Side-chain substitutions in a minibinder designed against a HicB family antitoxin

The target is a type II toxin-antitoxin system HicB family antitoxin from Streptomycetaceae, or possibly one domain of it.

Target sequence: MSTHYETRLYRIGRWWAVDVPELAIHTQCRTLDEAEDMARDAIGEALGIRPETVDLRLVVPEIAGLLESVLVARRERAAAEAAERTALADAARTLSEDLQMSPGDACRLLGVSQQEMSQLSRAARASADARPRLLGPPNSSGAAHPRQQRPTPPPRPRWAVADDARSLHGGA

Starting binder sequence: MSEEVLEQIRKKAEQALDFVERAEIKNPTIRIIYRKSKDGPDRLYNVVVPNKEEDIPGISIKEDEDGNIEVEIRV

Folding the sequences together gives this model.
């Protein structure tokens, strides 16, 4: 059972102040790249545990609303791009399979290159292969929260990992 | 303890004291920790904690047999 520590980052002069209020400790660093490691070291030292076992959540309270606005816009853009890809793939399948249209005509109607059409056909085929064949309403696409694939472990500070808000599986 | 490690600790202490002053942290104890690593870079960091009521301003230094060092600055 991991212990999660909220770690608050503030700009103070040339420093990023690192505050862990639950433990009443502080540390500091020069860059955000350092902040996660500094926080883990400080929490590990305060608790007498190895830093790599510390589970922490980084927040920047001074700009949380600003960051949220950017994240919402990014999610909306990613969702729109995914919807466009899906619509194009479905249209390409309909034009090709149901209307038996030539690839050249389909490309012209959809405003895509033949290279893009080839990619859309490959993506549509992959998606169709994954679909159940059963007739029926699509089951509760929101009923079970999709498994949140934990992203790659190491890399970015959590505020940069606001990419986790792309848990709607938008490509990035 | 090597002169290079002492210089690194001194620089970290200066950084931590500057930070504490700018952040206006009251009655801090600054712990500067140097830990030797067998299979990676040594680690040097600090933790700022509140003073205990009985603490007296001062500096304490500990070094263990593995070469780990802790410097405590009670402000």
């Amino acid at each position: 059972m991991s212990t999660h520590y909220e770690t608050r980052l503030y700009r103070i002069g040339r420093w990023w102040a690192v505050d862990v209020p639950e433990l009443a400790i502080h540390t500091q660093c020069r860059t955000l790249d350092e902040a996660e490691d500094m926080a883990r070291d400080a929490i590990g030292e305060a608790l007498g545990i190895r830093p790599e076992t510390v589970d922490l959540r980084l927040v920047v309270p001074e700009i949380a609303g600003l960051l949220e606005s950017v994240l919402v816009a990014r999610r909306e853009r990613a969702a729109a791009e995914a919807a466009e890809r899906t619509a194009l793939a479905d249209a390409a399948r309909t034009l090709s399979e149901d209307l038996q249209m030539s690839p050249g005509d389909a490309c012209r109607l959809l405003g895509v290159s033949q290279q893009e059409m080839s990619q859309l056909s490959r993506a549509a085929r992959a998606s169709a292969d994954a679909r159940p064949r059963l007739l029926g309403p699509p089951n509760s696409s929101g009923a079970a929260h999709p498994r949140q694939q934990r992203p790659t472990p190491p890399p970015r500070p959590r505020w940069a990992v606001a990419d986790d808000a792309r848990s709607l599986h938008g490509g990035a | 303890m090597s002169e290079e490690v002492l210089e690194q600790i001194r620089k970290k202490a200066e950084q931590a004291l500057d930070f504490v002053e700018r952040a206006e942290i009251k009655n801090p104890t600054i712990r500067i920790i140097y830990r030797k690593s067998k299979d990676g870079p040594d680690r040097l960091y600090n933790v700022v904690v509140p003073n205990k009521e009985e603490d007296i301003p001062g500096i304490s230094i500990k070094e263990d047999e593995d070469g780990n060092i802790e410097v405590e600055i009670r402000v």

All structures and binding outcomes here are computed predictions, with no affinity measurements behind them.

The first candidate, with arginine in place of Lys12 in the binder's first helix, underperforms the starting baseline in silico. The lysine has no consistent partner, whereas the arginine hydrogen-bonds to the backbone of target Gln28 and rests against target Met38. However, binder Phe19 and Ile25 both lose target His26, and other contacts rearrange, which may outweigh the local gain.

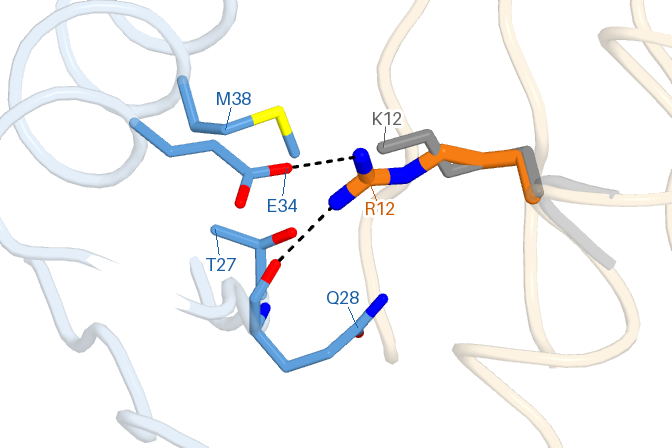
Arginine in place of binder Lys12 near target Gln28 and Met38, with the old side chain gray, the new one orange and target residues blue. Here and below, any dashes link polar atoms that lie close in one sampled model; the text goes by what most predictions agree on, which may be fewer bonds.

Methionine in place of Gln15, together with glutamine in place of Ala16, is predicted to be strongly deleterious. In the baseline, these helix residues lie against target Trp15 and graze target Gln28, respectively. The candidate yields no reliable binding arrangement. Both new side chains are longer and may crowd the helix face, but their effects cannot be separated.

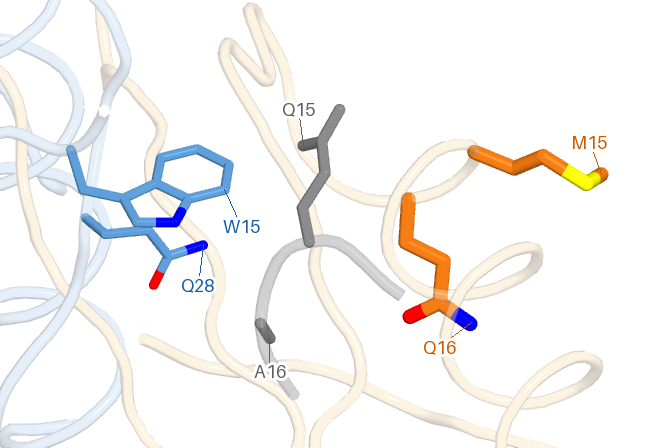
Methionine and glutamine in place of binder Gln15 and Ala16, overlaid on the earlier pose near target Trp15 and Gln28.

A candidate with lysine in place of Pro50 and serine in place of Glu70 underperforms severely in silico. Pro50, on the binder's second strand, only brushes target Ala24, while Glu70, on the fourth, sits near the like charge of target Glu45. Removing that repulsion might be expected to help, yet the complex cannot be modelled with confidence. The old contacts do not explain this.

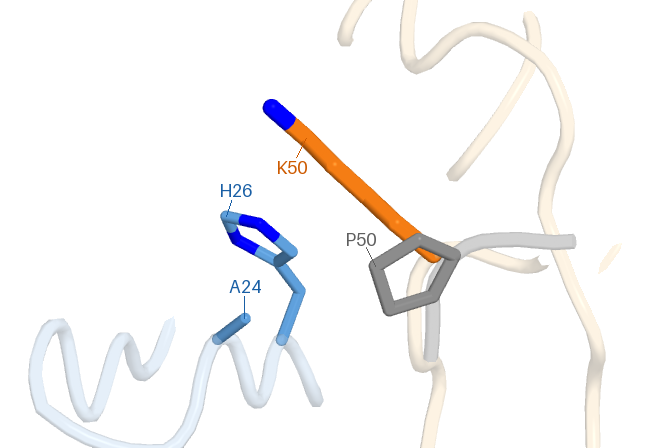
Lysine in place of binder Pro50, with target Ala24 and His26.

Glutamate in place of Gln15, combined with valine in place of Ile25, is predicted to be deleterious. The glutamate still lies against target Trp15, but the shorter valine in the binder's loop leaves target His26 and only skims target Trp159. Binder Phe19 also exchanges target His26 and Thr27 for Ile12 and Trp159. Poorer coverage of the histidine is a plausible cause, though neither substitution is isolated.

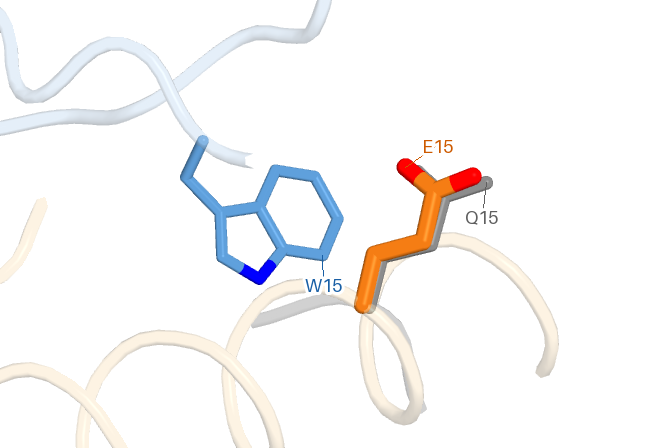
Glutamate in place of binder Gln15, beside target Trp15.

With tyrosine in place of Gln15 as its only substitution, the next candidate falls far below the baseline in silico. The glutamine's contact with target Trp15 gives way to a complex with no dependable placement. An aromatic ring could in principle stack with tryptophan, but the result suggests too little room for one here.

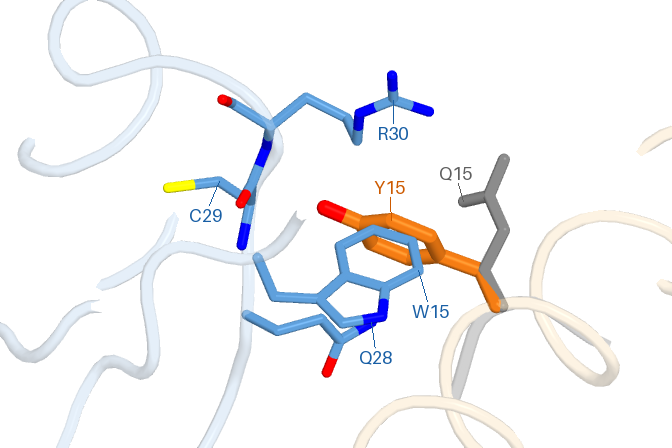
Tyrosine in place of binder Gln15, overlaid on the earlier pose near target Trp15, Gln28 and Arg30.

Phenylalanine in place of Tyr45, on the binder's second strand, is predicted to be beneficial, and this candidate becomes the baseline. The ring stays against target Asp41 and Glu45 but gives up the hydrogen bond to Glu45. That bond appears dispensable, perhaps because it does not repay the cost of removing water from the hydroxyl. The only other change, binder Arg22 approaching the like charge of target Arg14, offers no explanation for the gain.

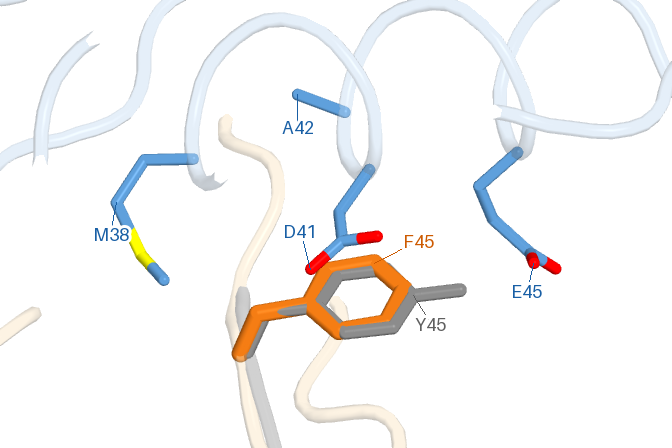
Phenylalanine in place of binder Tyr45, with target Met38, Asp41, Ala42 and Glu45.

Phenylalanine in place of Ile33, on the binder's first strand, is predicted to be highly deleterious. The isoleucine sits against target Glu45, whereas the candidate has no credible bound arrangement. A broad, rigid ring may not fit the space that the branched side chain occupies.

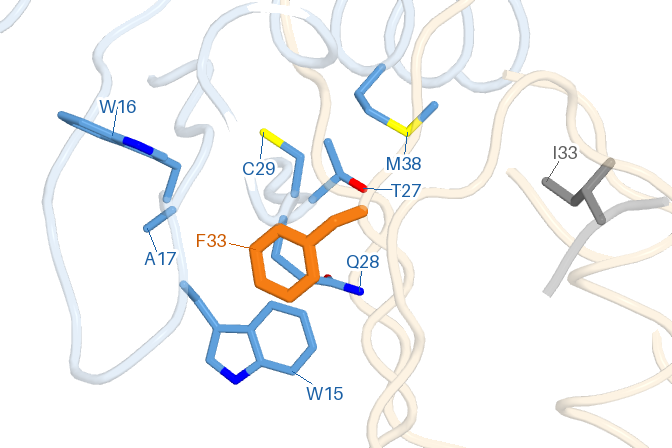
Phenylalanine in place of binder Ile33, overlaid on the earlier pose near target Trp15, Thr27, Gln28 and Met38.

Alanine in place of Val49, on the binder's second strand, underperforms in silico. The valine touches target Ile25, but the alanine makes no lasting contact. The binder shifts and, despite some new contacts, loses the salt bridge from its Arg31 to target Glu45 and the contact of its Ile25 with target His26. These wider changes may matter more than the missing valine contact.

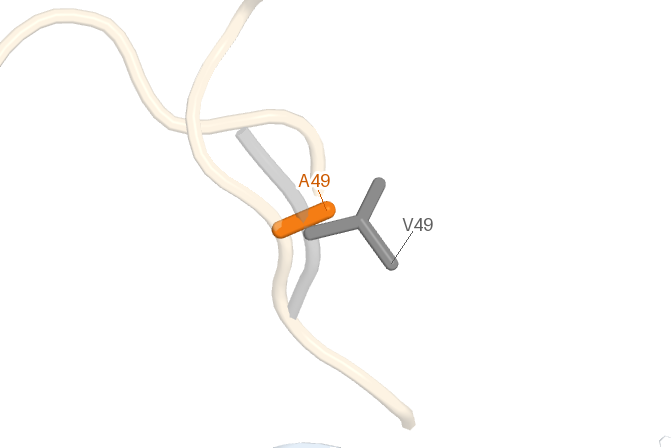
Alanine in place of binder Val49, with no target residue close enough to be drawn.

For leucine in place of Arg31, on the binder's first strand, the predicted effect is strongly deleterious. The arginine both lies along target Glu45 and forms a salt bridge with it, and with leucine the binder cannot be placed reliably. Leucine cannot balance a carboxylate, so the positive charge is probably important here.

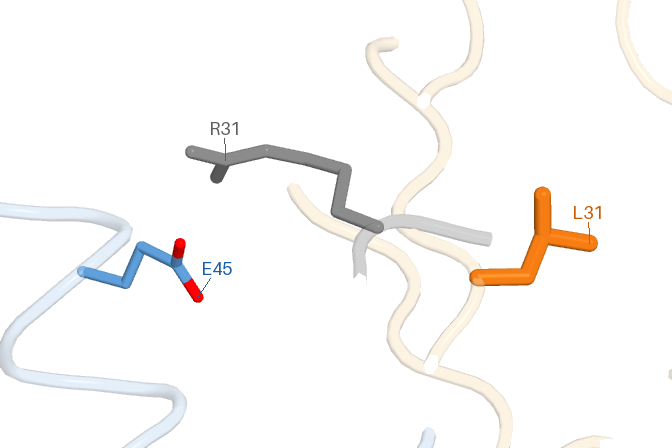
Leucine in place of binder Arg31, with target Glu45.

The candidate carrying alanine in place of Val47 underperforms the baseline in silico. This second-strand valine nestles among target Ile25, Ala42 and Glu45, while alanine makes only glancing contact with target Ile25, His26 and Ala42. The binder shifts, and its Val49 also loses target Ile25. A methyl group seems too small to fill this largely nonpolar site.

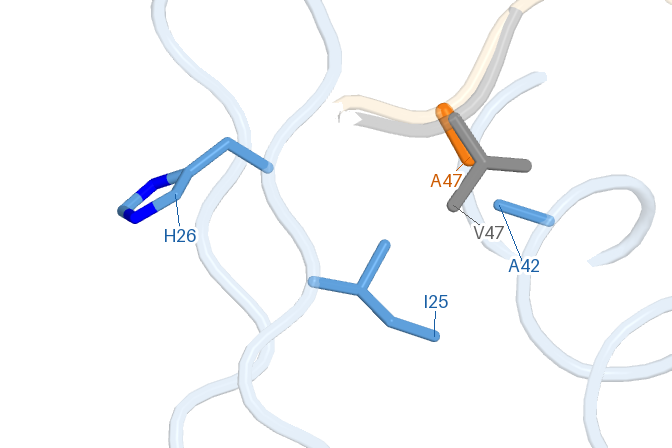
Alanine in place of binder Val47, with target Ile25, His26 and Ala42.

Leucine in place of Phe45, paired with phenylalanine in place of Val47, is predicted to be markedly deleterious. Both positions keep their target partners, but the binder moves, losing the Arg31 salt bridge to target Glu45 and the Val49 contact with target Ile25. The larger residue at 47 may wedge the surfaces apart, although loss of the ring at 45 could also contribute.

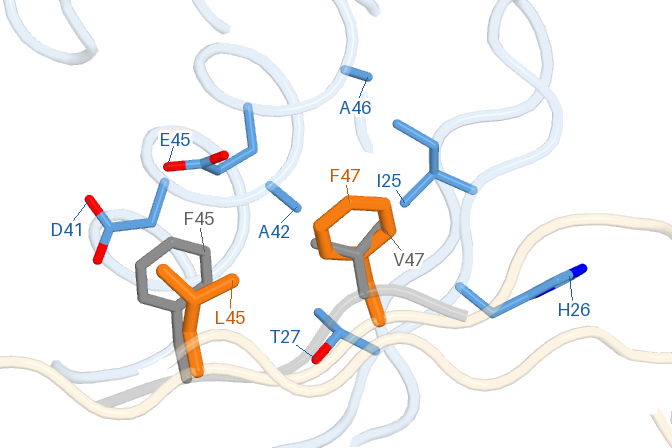
Leucine and phenylalanine in place of binder Phe45 and Val47, with target Ile25, Asp41, Ala42 and Glu45.

Arginine in place of Lys12, now with glycine in place of Glu24, outperforms the baseline in silico, and both substitutions are carried forward. The arginine again hydrogen-bonds to the backbone of target Gln28. Binder Phe19 loses target Thr27, but this time the contacts with target His26 survive. Loop position 24 has no persistent partner before or after, so glycine may act through loop flexibility or removal of a charge. Arginine alone was unfavorable on the Tyr45 background, and neither substitution can be credited separately.

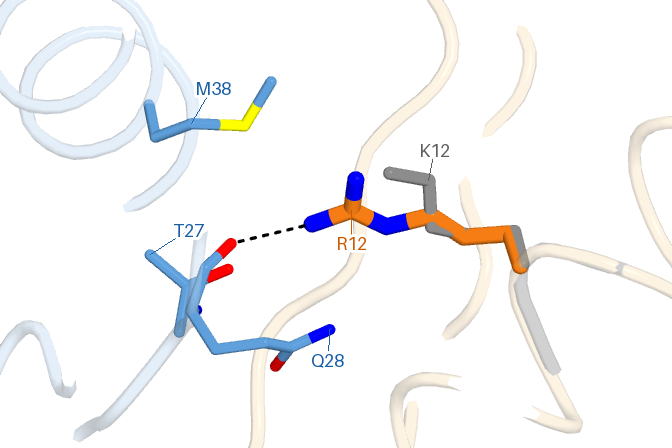
Arginine in place of binder Lys12, with target Thr27, Gln28 and Met38.

Aspartate in place of Gln15, with isoleucine in place of Val48, is predicted to be neutral, leaving the baseline unchanged. The aspartate stays against target Trp15 and adds a salt bridge to target Arg14. The isoleucine preserves the valine's side-chain contact and backbone-to-backbone hydrogen bonding with target His26. Binder Phe19 loses that histidine, which may offset the new charge pair.

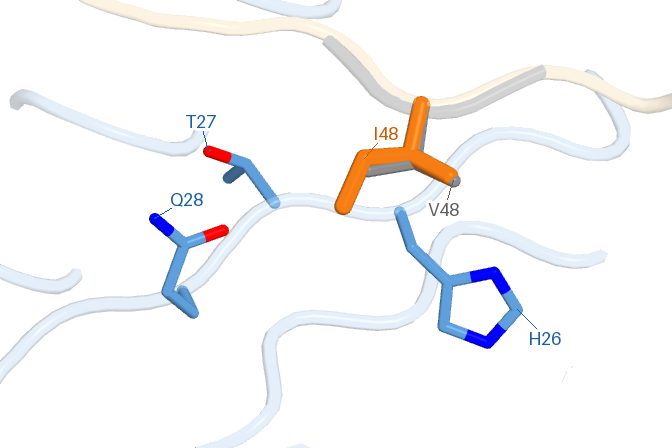
Isoleucine in place of binder Val48, with target His26, Thr27 and Gln28.

Tyrosine in place of Ile25, in the binder's loop, is predicted to be deleterious. The isoleucine rests on target His26, which the tyrosine scarcely reaches. Binder Phe19 also loses the histidine, and binder Arg12 its hydrogen bond to target Gln28. Although binder Phe45 gains target Met38 and Ala42, the ring at 25 seems a poorer fit than isoleucine.

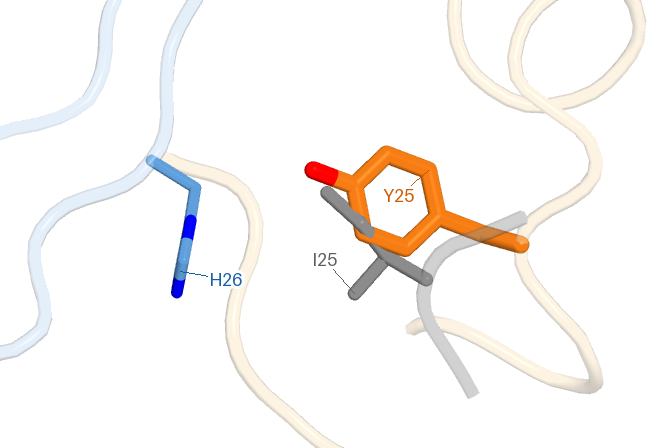
Tyrosine in place of binder Ile25, beside target His26.

Tyrosine in place of Ile25, accompanied by glutamate in place of Lys26, also underperforms in silico. The tyrosine again only grazes target His26, binder Phe19 loses that residue, and binder Val47 loses target Ile25. Loop position 26 has no regular partner with either charge. The resemblance to the preceding candidate points to the tyrosine as the likely cause.

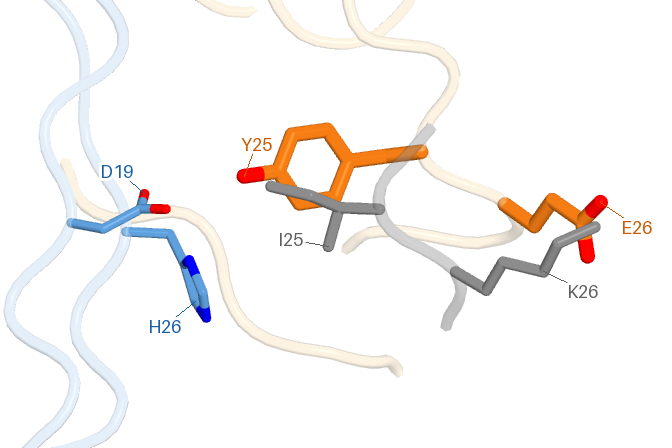
Tyrosine and glutamate in place of binder Ile25 and Lys26, with target Asp19 and His26.

A candidate with isoleucine in place of Val47 and serine in place of Val49 performs about as well as the baseline in silico and is not retained. The isoleucine keeps target Ile25, Ala42 and Glu45, while the serine only brushes target Ala24 and Ile25. Given the earlier result with alanine at 49, either serine is better tolerated or the larger residue at 47 compensates.

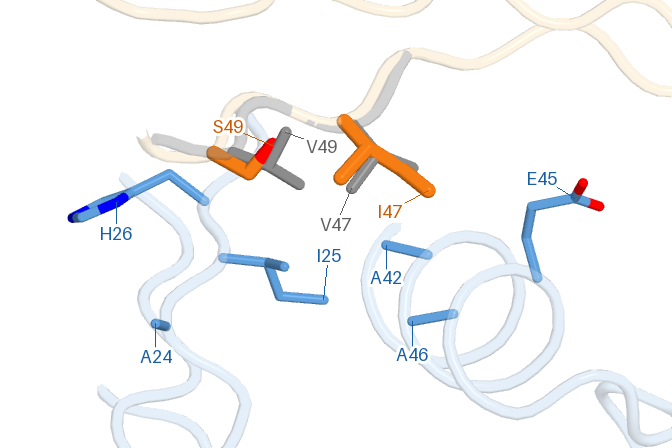
Isoleucine and serine in place of binder Val47 and Val49, with target Ala24, Ile25, Ala42 and Glu45.

Aspartate in place of Gln15, combined with isoleucine in place of Val47, is predicted to be neutral, so the baseline stands. The aspartate again pairs with target Arg14 while touching target Trp15. The isoleucine keeps target Ala42 and Glu45 but loses target Ile25. Both side chains appear tolerated, and the added salt bridge brings no evident net gain.

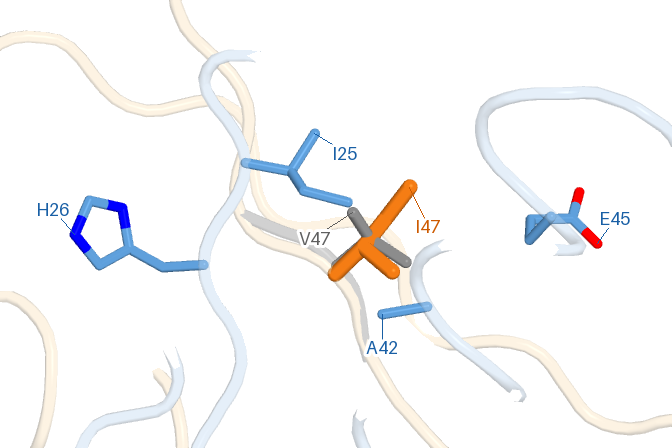
Isoleucine in place of binder Val47, with target Ile25, His26, Ala42 and Glu45.

The best design overall carries arginine in place of Lys12, glycine in place of Glu24 and phenylalanine in place of Tyr45. It far outperforms the starting design in silico, and its interface is modelled with confidence.

Final binder sequence: MSEEVLEQIRKRAEQALDFVERAGIKNPTIRIIYRKSKDGPDRLFNVVVPNKEEDIPGISIKEDEDGNIEVEIRV

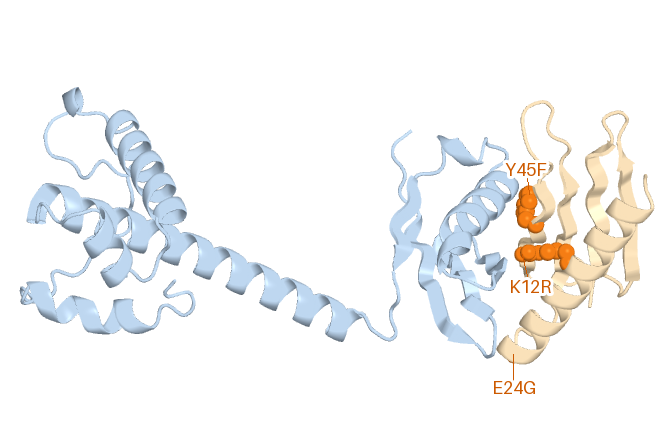
The final complex, with the target pale blue, the binder pale orange and side chains that differ from the start shown as orange spheres.

The predictions favor a binder whose second strand pairs with the target backbone, through Asn46 at target Thr27 and Val48 at target His26. Beside this pairing, they favor phenylalanine over tyrosine at binder position 45 and a medium-sized branched side chain, valine or isoleucine, at 47. The target's acidic helix face is met by positive charges, with binder Arg31 and Arg35 at target Glu45 and binder Arg43 at target Asp41, though only Arg31 is tested by substitution.

On the binder's helix, Phe19 covers target Trp15, Ala17, His26 and Gln28, and Asp18 engages target Arg14 and Trp15. Position 15 suits glutamine or aspartate, and Arg12 is favored only in the company of Gly24 and Phe45. Isoleucine is the preferred residue among those tried at loop position 25, against target His26, and at strand position 33.

The predictions argue against aromatic rings at binder positions 15, 25 and 33, alanine at 47 or 49, leucine at 31, and the combination of Leu45 with Phe47. They also disfavor Met15 with Gln16, Glu15 with Val25, and Lys50 with Ser70. Across the candidates, an added hydrogen bond or salt bridge does not by itself improve predicted binding, and preserving the fit around target His26 and Glu45 appears to matter more.